Client: Which surface does this antibody Fv cover on its target, a type II toxin-antitoxin system HicA family toxin from Akkermansia?

Target: MRIRNLIAQLEDAGFVLVRTRGDHRIYEYRDATDHHLIAGVTIAGHDPDNAPPYLIREVRDAIEAAGGTWED

Starting design: VH: EVQLLESGPELVRLGASVKVSCKASGYSKKLPQMYWVKQSHGKSLEWIGYIFAKIGRPSYNQKFKGKATLTVDKSSSTAFMHLNSLTSEDSAVYYCARFAIRIRRGEPLSYWGQGTSVTVSS VL: DIVMTQAAPSVPVTPGESVSISCRSSKSLLDSNGKRQLYWFLQRPGQSPQLLIYRVSNRASGVPDRFSGSGSGTAFTLRISKVEAEDVGVYYCMQTVQAPFTFGGGTKLDVK

Predicted starting complex, target first:
């Protein structure tokens, strides 16, 4: 699974890119009314790269913490 | 197949309370948020708020804070909306809906309950 | 609050003709991901709303291709070509870029 596919799943779940620091992109899911942080995850690397297993697990955990479902 | 089933019509007195239920089944149970929407007779739609179904955290349109209380019972896959201190302005059809917001790509799934009519009488 | 305005409360149409329904937002609907969060719903008589168009121009699954959406700036249009009798109902635009999420006042399609 490539990093671009992980980002696609985050965006499909309503996460927003809030900050980029070098090759680290910080994605957050916030409540729409008071902006309370519901979940966050940092994506290291570039879109064409293969995602390491730890990053796939972190993205799944973030999506599930936001109340979404992970799609295989 | 029915994805969201709301409770039936309610006739209630001024000053009373009402609790509307919305049972999720099938694929709609997988979406993270349950929306509640008000439609006064023959009028436009108003967003009341939503609740994160798995964590039970509500979020309200400020107009409905203090009027509506949103809760979930995860064991029955049922969301509830409680309306207090009813007035004639609360007479409306109330919808529950499962709808993803602010996604970047892909189709946002949209499931709506059949609507619950609430009539406030004196 | 973002005000959504549908200036026409109803539009008469003859079956087989084309019609356009307008919606205007009081602010930009561009979200932080560069997507415009403008939606169109149809509410047929006695039914719940159903999604027709998402993010300005994308048809929802099962929606016939005679429905299309477009927009520029804060002005948005739903076009229905070759209107059919089943298209009768009230059409609503909606924004989800900023809470509170808001709907337009609705435009009734009066199929004669």
């Amino acid at each position: 699974m490539r990093i671009r596919n992980l980002i696609a799943q985050l965006e499909d779940a309503g996460f927003v890119l809030v900050r980029t620091r070098g090759d680290h992109r910080i994605y957050e899911y916030r409540d729409a009314t008071d902006h309370h942080l519901i979940a966050g995850v940092t994506i290291a690397g570039h879109d064409p790269d293969n995602a390491p297993p730890y990053l796939i697990r972190e993205v799944r955990d973030a999506i599930e913490a936001a109340g979404g479902t992970w799609e295989d | 197949e029915v994805q969201l089933l709301e409770s039936g019509p309610e006739l209630v007195r001024l000053g009373a309370s009402v609790k509307v239920s919305c049972k999720a089944s099938g694929y709609s149970k997988k979406l993270p948020q349950m929306y509640w929407v008000k439609q006064s007779h023959g009028k436009s739609l108003e967003w009341i708020g939503y609740i994160f179904a798995k964590i039970g955290r509500p979020s309200y349109n400020q107009k409905f804070k203090g009027k509506a209380t949103l809760t979930v019972d995860k064991s029955s896959s049922t969301a509830f909306m409680h309306l207090n201190s009813l007035t004639s302005e609360d007479s409306a059809v109330y919808y529950c809906a499962r709808f993803a917001i602010r996604i970047r790509r892909g189709e946002p799934l949209s499931y709506w309950g059949q609507g619950t009519s609430v009539t406030v009488s004196s | 609050d973002i005000v959504m305005t549908q200036a026409a409360p109803s539009v008469p149409v003859t079956p087989g003709e084309s019609v356009s329904i307008s919606c205007r937002s009081s602010k930009s609907l561009l979200d932080s991901n560069g997507k415009r969060q403008l939606y169109w719903f149809l509410q047929r008589p006695g039914q719940s709303p159903q999604l027709l168009i998402y993010r300005v121009s994308n048809r929802a699954s099962g929606v016939p291709d005679r429905f299309s959406g477009s927009g520029s700036g804060t002005a948005f249009t739903l076009r229905i070509s070759k209107v059919e009798a089943e298209d009768v109902g009230v059409y609503y635009c909606m924004q989800t870029v900023q809470a509170p999420f808001t709907f337009g006042g609705g435009t009734k399609l009066d199929v004669k």

Consultant: It covers an acidic loop, the neighbouring strands and the ends of nearby helices. All structures and binding outcomes here are computed, not measured. Numbering is sequential along each chain, and binder residues are marked heavy or light.

Client: Taking that design as the parent, how does heavy Arg57→Tyr fare?

Consultant: It comes out about level, so the parent stays. In CDR-H2, the arginine forms salt bridges with target Asp31 and Asp34 and rests against His36. Tyrosine hydrogen-bonds to Asp34 and lies against Asp31, His36 and Ile38, apparently an even trade.

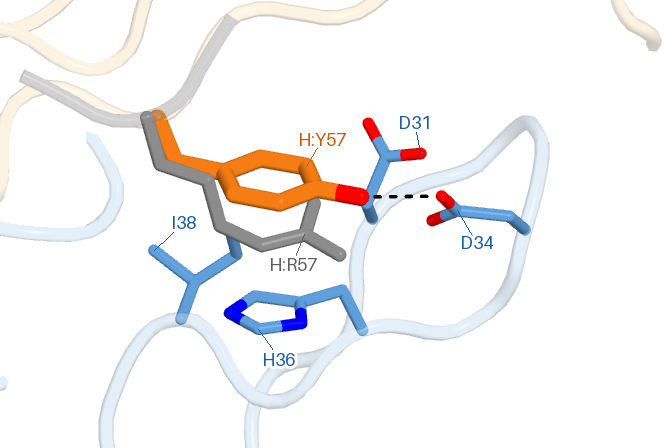
Heavy Arg57→Tyr is overlaid on the new pose, old side chain gray and new orange, with target Asp31, Asp34, His36 and Ile38 blue. Throughout, dashed lines are the polar contacts of just the one model drawn; the discussion ignores those that don't recur across predictions.

Client: And heavy Arg57→Asp?

Consultant: That falls far behind in the prediction, with no reliable pose. Placing an acid where arginine pairs with target Asp31 and Asp34 probably turns attraction into repulsion.

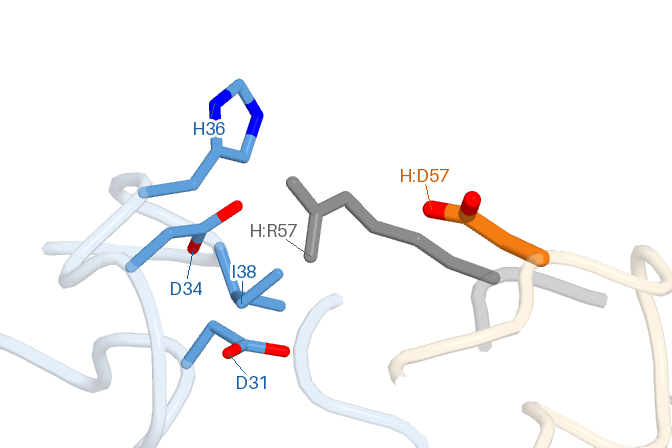
Heavy Arg57→Asp is laid onto the parent's pose beside target Asp31 and Asp34.

Client: What about heavy Phe52→Ile + heavy Arg102→Tyr?

Consultant: This candidate also trails badly, and its placement is uncertain. The parent's phenylalanine contacts target Tyr29 and Ile38, while its CDR-H3 arginine hydrogen-bonds to the target Arg30 backbone. Either mutation could be responsible.

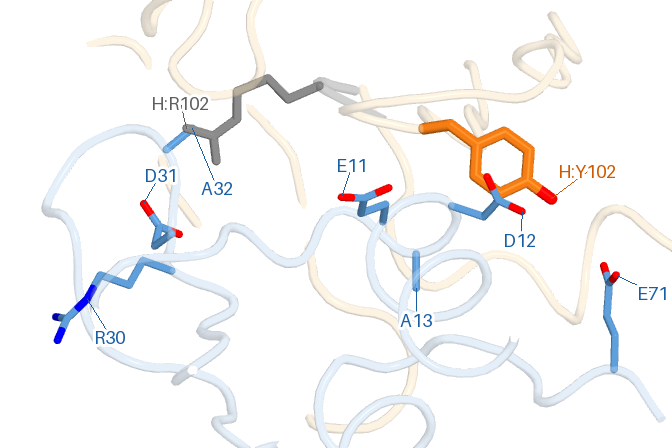
Heavy Arg102→Tyr is superimposed on the parent's pose near target Asp12, Arg30 and Ala32.

Client: Heavy Tyr50→Ala + heavy Arg105→Lys?

Consultant: The pair comes out behind, without a dependable pose. Alanine cannot make tyrosine's hydrogen bond to the target Ala32 backbone, and the arginine only grazes target Asp12. Their effects cannot be separated.

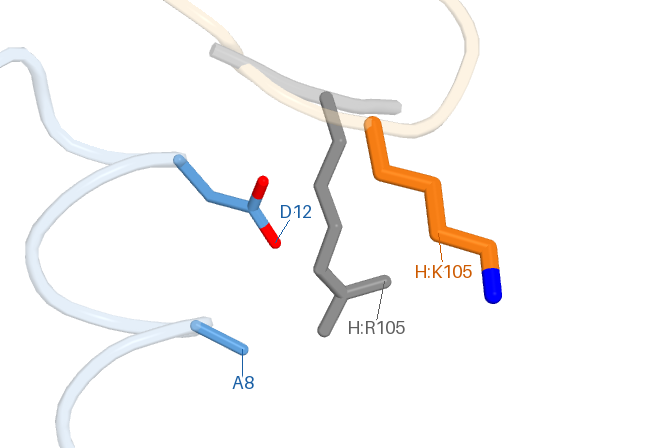
Heavy Arg105→Lys is laid onto the parent's pose near target Ala8 and Asp12.

Client: What does heavy Arg102→His do alone?

Consultant: It puts the design behind, with no clear placement. Histidine is shorter and mostly neutral, so it may miss arginine's contacts with target Arg30 and Ala32 and suit the acidic surroundings less.

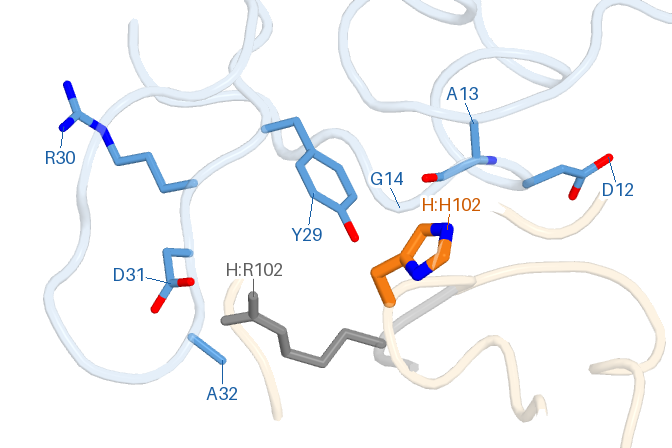
Heavy Arg102→His is overlaid on the parent's pose by target Arg30, Asp31 and Ala32.

Client: And heavy Gln33→Phe, in CDR-H1?

Consultant: The prediction places it behind and leaves the pose unresolved. Glutamine hydrogen-bonds to target Tyr29, and a bulky ring with no polar group probably fits that spot poorly.

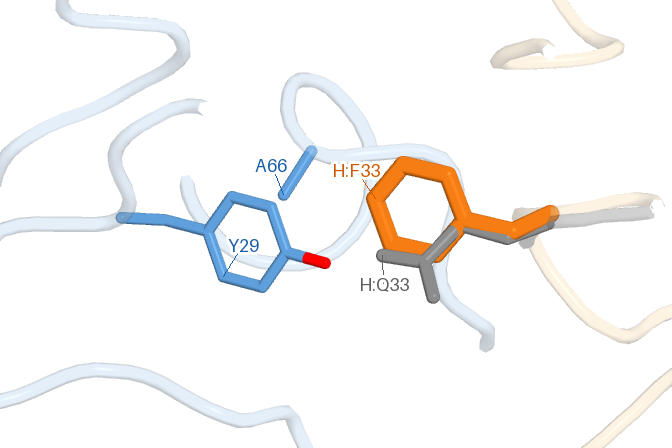
Heavy Gln33→Phe is laid onto the parent's pose with target Tyr29 and Ala66.

Client: How about heavy Arg57→Tyr + heavy Ile101→Arg + light Gln98→Glu?

Consultant: This candidate comes out ahead and becomes the parent. Where isoleucine only brushes target Ala32, heavy Arg101 hydrogen-bonds to target Tyr29 and the backbones of Ala13 and Ala66, while its own backbone pairs with Gly67. Heavy Tyr57 engages target Asp34, His36 and Ile38. Light position 98 makes no lasting contact either way. The pose shifts, and heavy Tyr50 loses its bond to target Ala32. Since the tyrosine mutation alone is level, the new arginine is the likeliest contributor, though it is not isolated.

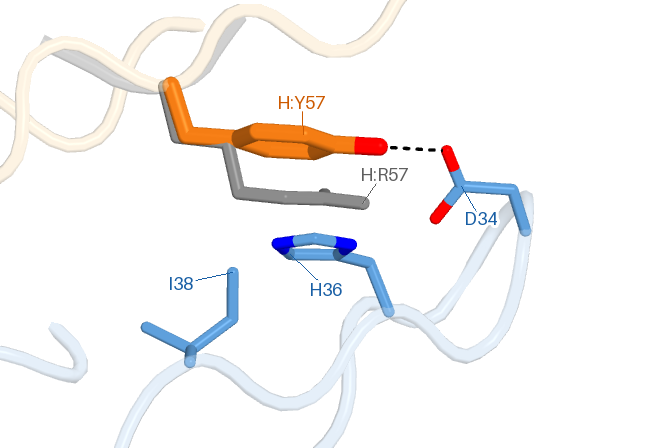
Heavy Arg57→Tyr is overlaid on the new pose with target Asp34, His36 and Ile38.

Client: From there, heavy Phe52→Asn + heavy Arg101→Lys + heavy Gly106→Ser?

Consultant: It lands far behind. The pose moves, and the ring's contacts with target Tyr29, Asp31, Ile38 and Ala66 give way to a hydrogen bond to the Ala65 backbone. Lysine keeps the charge but loses arginine's hydrogen-bond network, suggesting that charge alone is insufficient. Serine merely skims target Asp12.

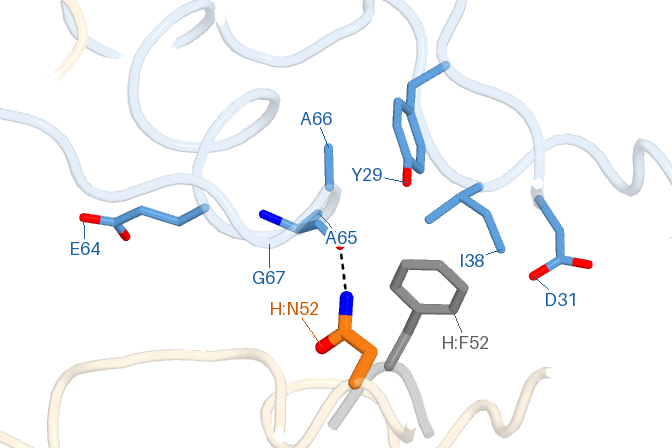
Heavy Phe52→Asn is shown with target Tyr29, Ile38, Ala65 and Ala66.

Client: Heavy Lys54→Asn + heavy Ser59→Arg?

Consultant: These drop far behind, with no trustworthy pose. The parent's lysine leans on target Ala65, and its serine hydrogen-bonds to target Asp31 and Thr33. Arginine may be too large there despite its complementary charge.

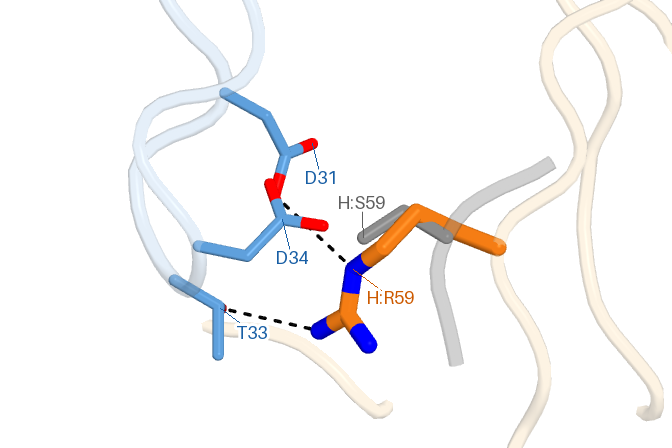
Heavy Ser59→Arg appears beside target Asp31, Thr33 and Asp34.

Client: What of heavy Ala100→Leu + heavy Arg101→Asn + heavy Arg105→Gln?

Consultant: That candidate comes out behind. Leucine settles against target Gly68, but asparagine, probably too short, loses the arginine's network. Heavy positions 103 to 105 also lose their backbone hydrogen bonds to target Asp12.

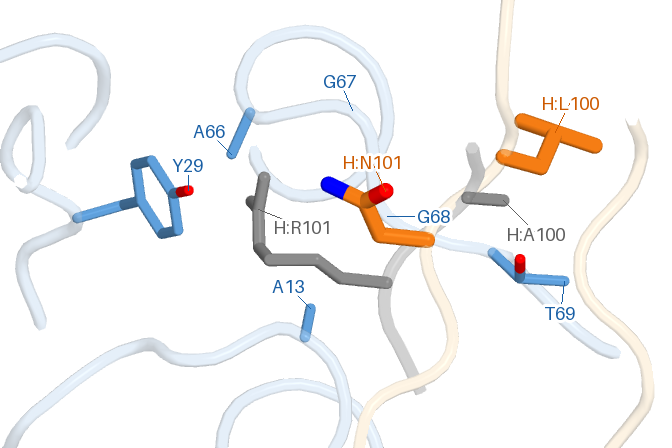
Heavy Arg101→Asn + heavy Ala100→Leu are shown with target Ala13, Tyr29, Gly67 and Gly68.

Client: Heavy Tyr57→Phe + heavy Ser59→Lys + heavy Arg104→Lys?

Consultant: Far behind in the prediction, and without a settled pose. The mutations remove hydroxyls from residues that hydrogen-bond to target Asp34, Asp31 and Thr33, and alter the salt-bridge partner of target Glu11. Any of these could matter.

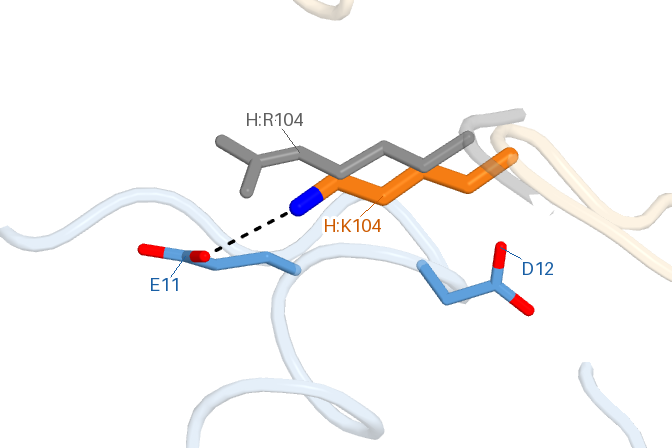
Heavy Arg104→Lys appears with target Glu11 and Asp12.

Client: And heavy Tyr57→Asp + heavy Ile103→Thr?

Consultant: It trails by a wide margin and cannot be placed reliably. Aspartate again probably meets repulsion near target Asp34, and it lacks the ring that covers His36 and Ile38. Threonine may also disturb the isoleucine's fit against target Asp12.

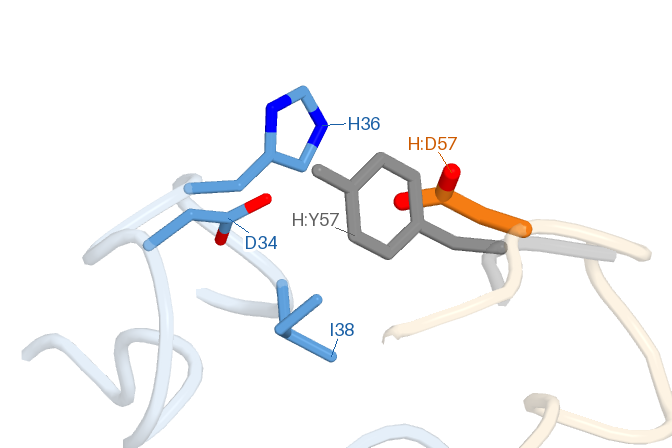
Heavy Tyr57→Asp is laid onto the parent's pose by target Asp34, His36 and Ile38.

Client: What happens with heavy Tyr50→Glu?

Consultant: It moves ahead and is carried forward. Tyrosine touches and hydrogen-bonds to target Asp31, whereas glutamate has no persistent target contact. Heavy Ser59 now rests against target Thr33 without its hydrogen bond. These contacts do not explain the gain.

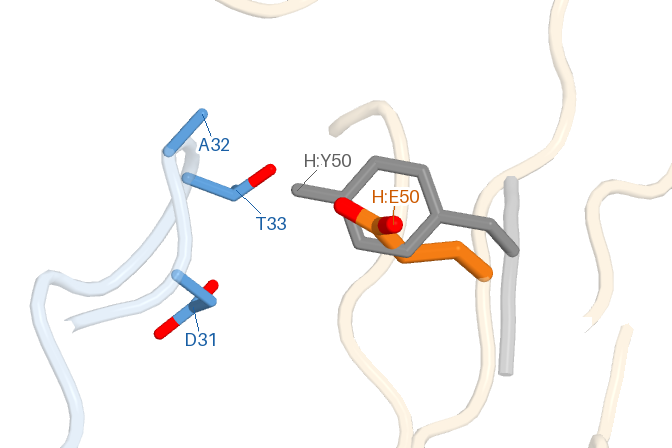
Heavy Tyr50→Glu is shown near target Asp31, Ala32 and Thr33.

Client: Heavy Phe52→Asn + heavy Lys54→Ala + heavy Ile103→Pro?

Consultant: This falls far behind the new parent, its pose undetermined. It removes the ring lying on target Tyr29 and Ile38 and trims the side chain touching Ala65. Proline also lacks a backbone NH, which could disrupt bonding to target Asp12.

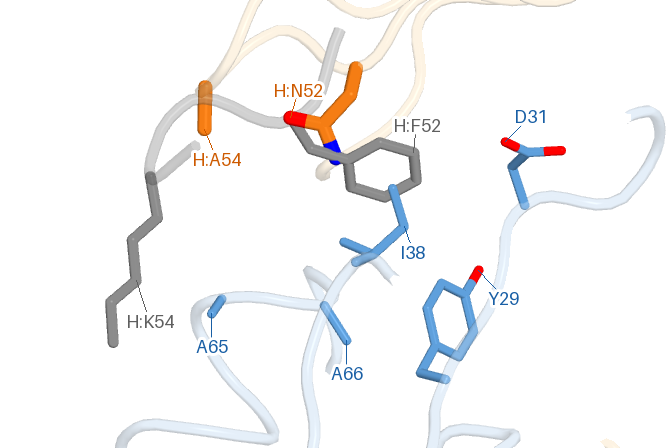
Heavy Phe52→Asn + heavy Lys54→Ala appear with target Tyr29, Ile38 and Ala65.

Client: How does heavy Pro32→Gly + heavy Phe52→Pro compare?

Consultant: The prediction puts it far behind, with no credible pose. Heavy Pro32 has only glancing contact with target Glu64 and Ala65, so losing the aromatic contacts seems the likelier cause, although both mutations could reshape their loops.

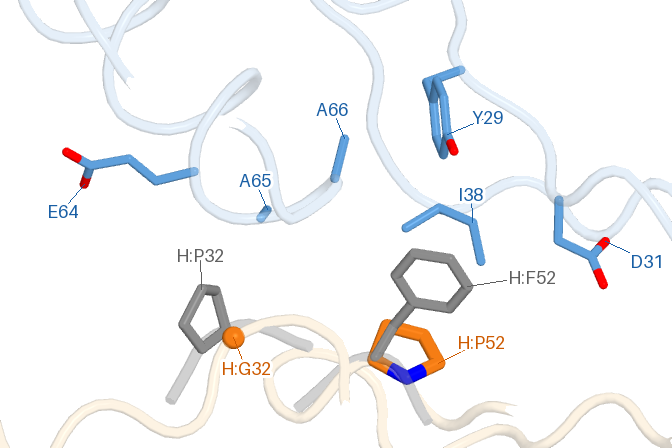
Heavy Phe52→Pro + heavy Pro32→Gly are shown with target Tyr29, Ile38 and Glu64.

Client: Heavy Ser59→Asp + heavy Arg105→Asn?

Consultant: The pair comes out ahead and becomes the parent. Where serine simply touches target Thr33, aspartate hydrogen-bonds to that side chain and to the backbones of Ala32 and Thr33. This may outweigh the like charges of target Asp31 and Asp34 close by. Heavy Asn105 keeps the backbone bond to target Asp12, while heavy Arg98 gains a bond to the target Gly68 backbone. Neither mutation can take sole credit.

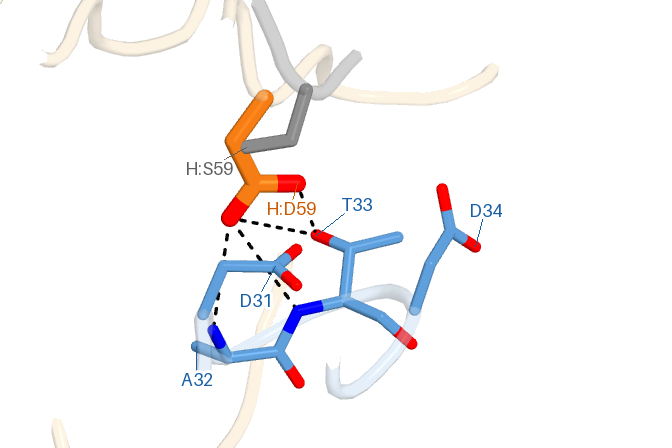
Heavy Ser59→Asp appears with target Asp31, Ala32, Thr33 and Asp34.

Client: And heavy Arg102→Phe?

Consultant: It ends up far behind, with no reliable placement. In this parent, the arginine forms salt bridges with target Asp12 and Glu71 and hydrogen-bonds to Thr69. Phenylalanine's ring can do neither, which probably explains the drop.

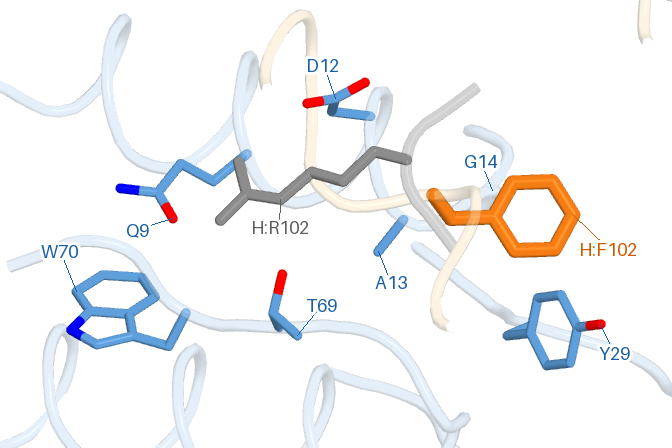
Heavy Arg102→Phe is laid onto the parent's pose near target Asp12 and Thr69.

Client: Which design is best overall?

Consultant: The one carrying heavy Tyr50→Glu + heavy Arg57→Tyr + heavy Ser59→Asp + heavy Ile101→Arg + heavy Arg105→Asn + light Gln98→Glu. It comes out far ahead of the start, with a confidently predicted interface.

Its sequence is: VH: EVQLLESGPELVRLGASVKVSCKASGYSKKLPQMYWVKQSHGKSLEWIGEIFAKIGYPDYNQKFKGKATLTVDKSSSTAFMHLNSLTSEDSAVYYCARFARRIRNGEPLSYWGQGTSVTVSS VL: DIVMTQAAPSVPVTPGESVSISCRSSKSLLDSNGKRQLYWFLQRPGQSPQLLIYRVSNRASGVPDRFSGSGSGTAFTLRISKVEAEDVGVYYCMQTVEAPFTFGGGTKLDVK

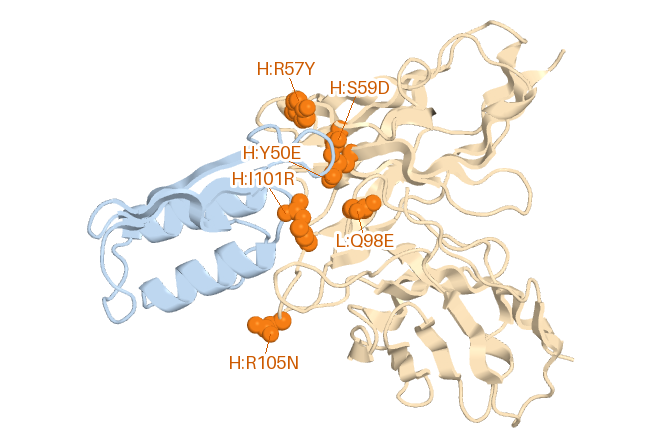
The final complex shows the target in pale blue, the binder in pale orange and the mutated side chains as orange spheres.

Client: So what does this target want from a binder?

Consultant: The predictions favor arginines in CDR-H3: heavy Arg101 reaching target Tyr29 and nearby backbone, heavy Arg102 pairing with target Asp12 and Glu71, and heavy Arg104 with target Glu11. That loop's backbone also grips target Asp12.

In CDR-H2, they favor aromatic rings, with heavy Phe52 on target Tyr29 and Ile38 and heavy Tyr57 beside target His36, although arginine does about as well at heavy 57 in the starting design. Heavy 59 appears to suit a short hydrogen-bond acceptor, and heavy 50 favors glutamate for unclear reasons.

They argue against aspartate at heavy 57, phenylalanine at heavy 33 and rings at heavy 102. Candidates with several mutations also caution against replacing heavy Phe52 or Arg101, or putting long basic side chains at heavy 59. On this acidic surface, reach and hydrogen-bond geometry seem to matter alongside charge.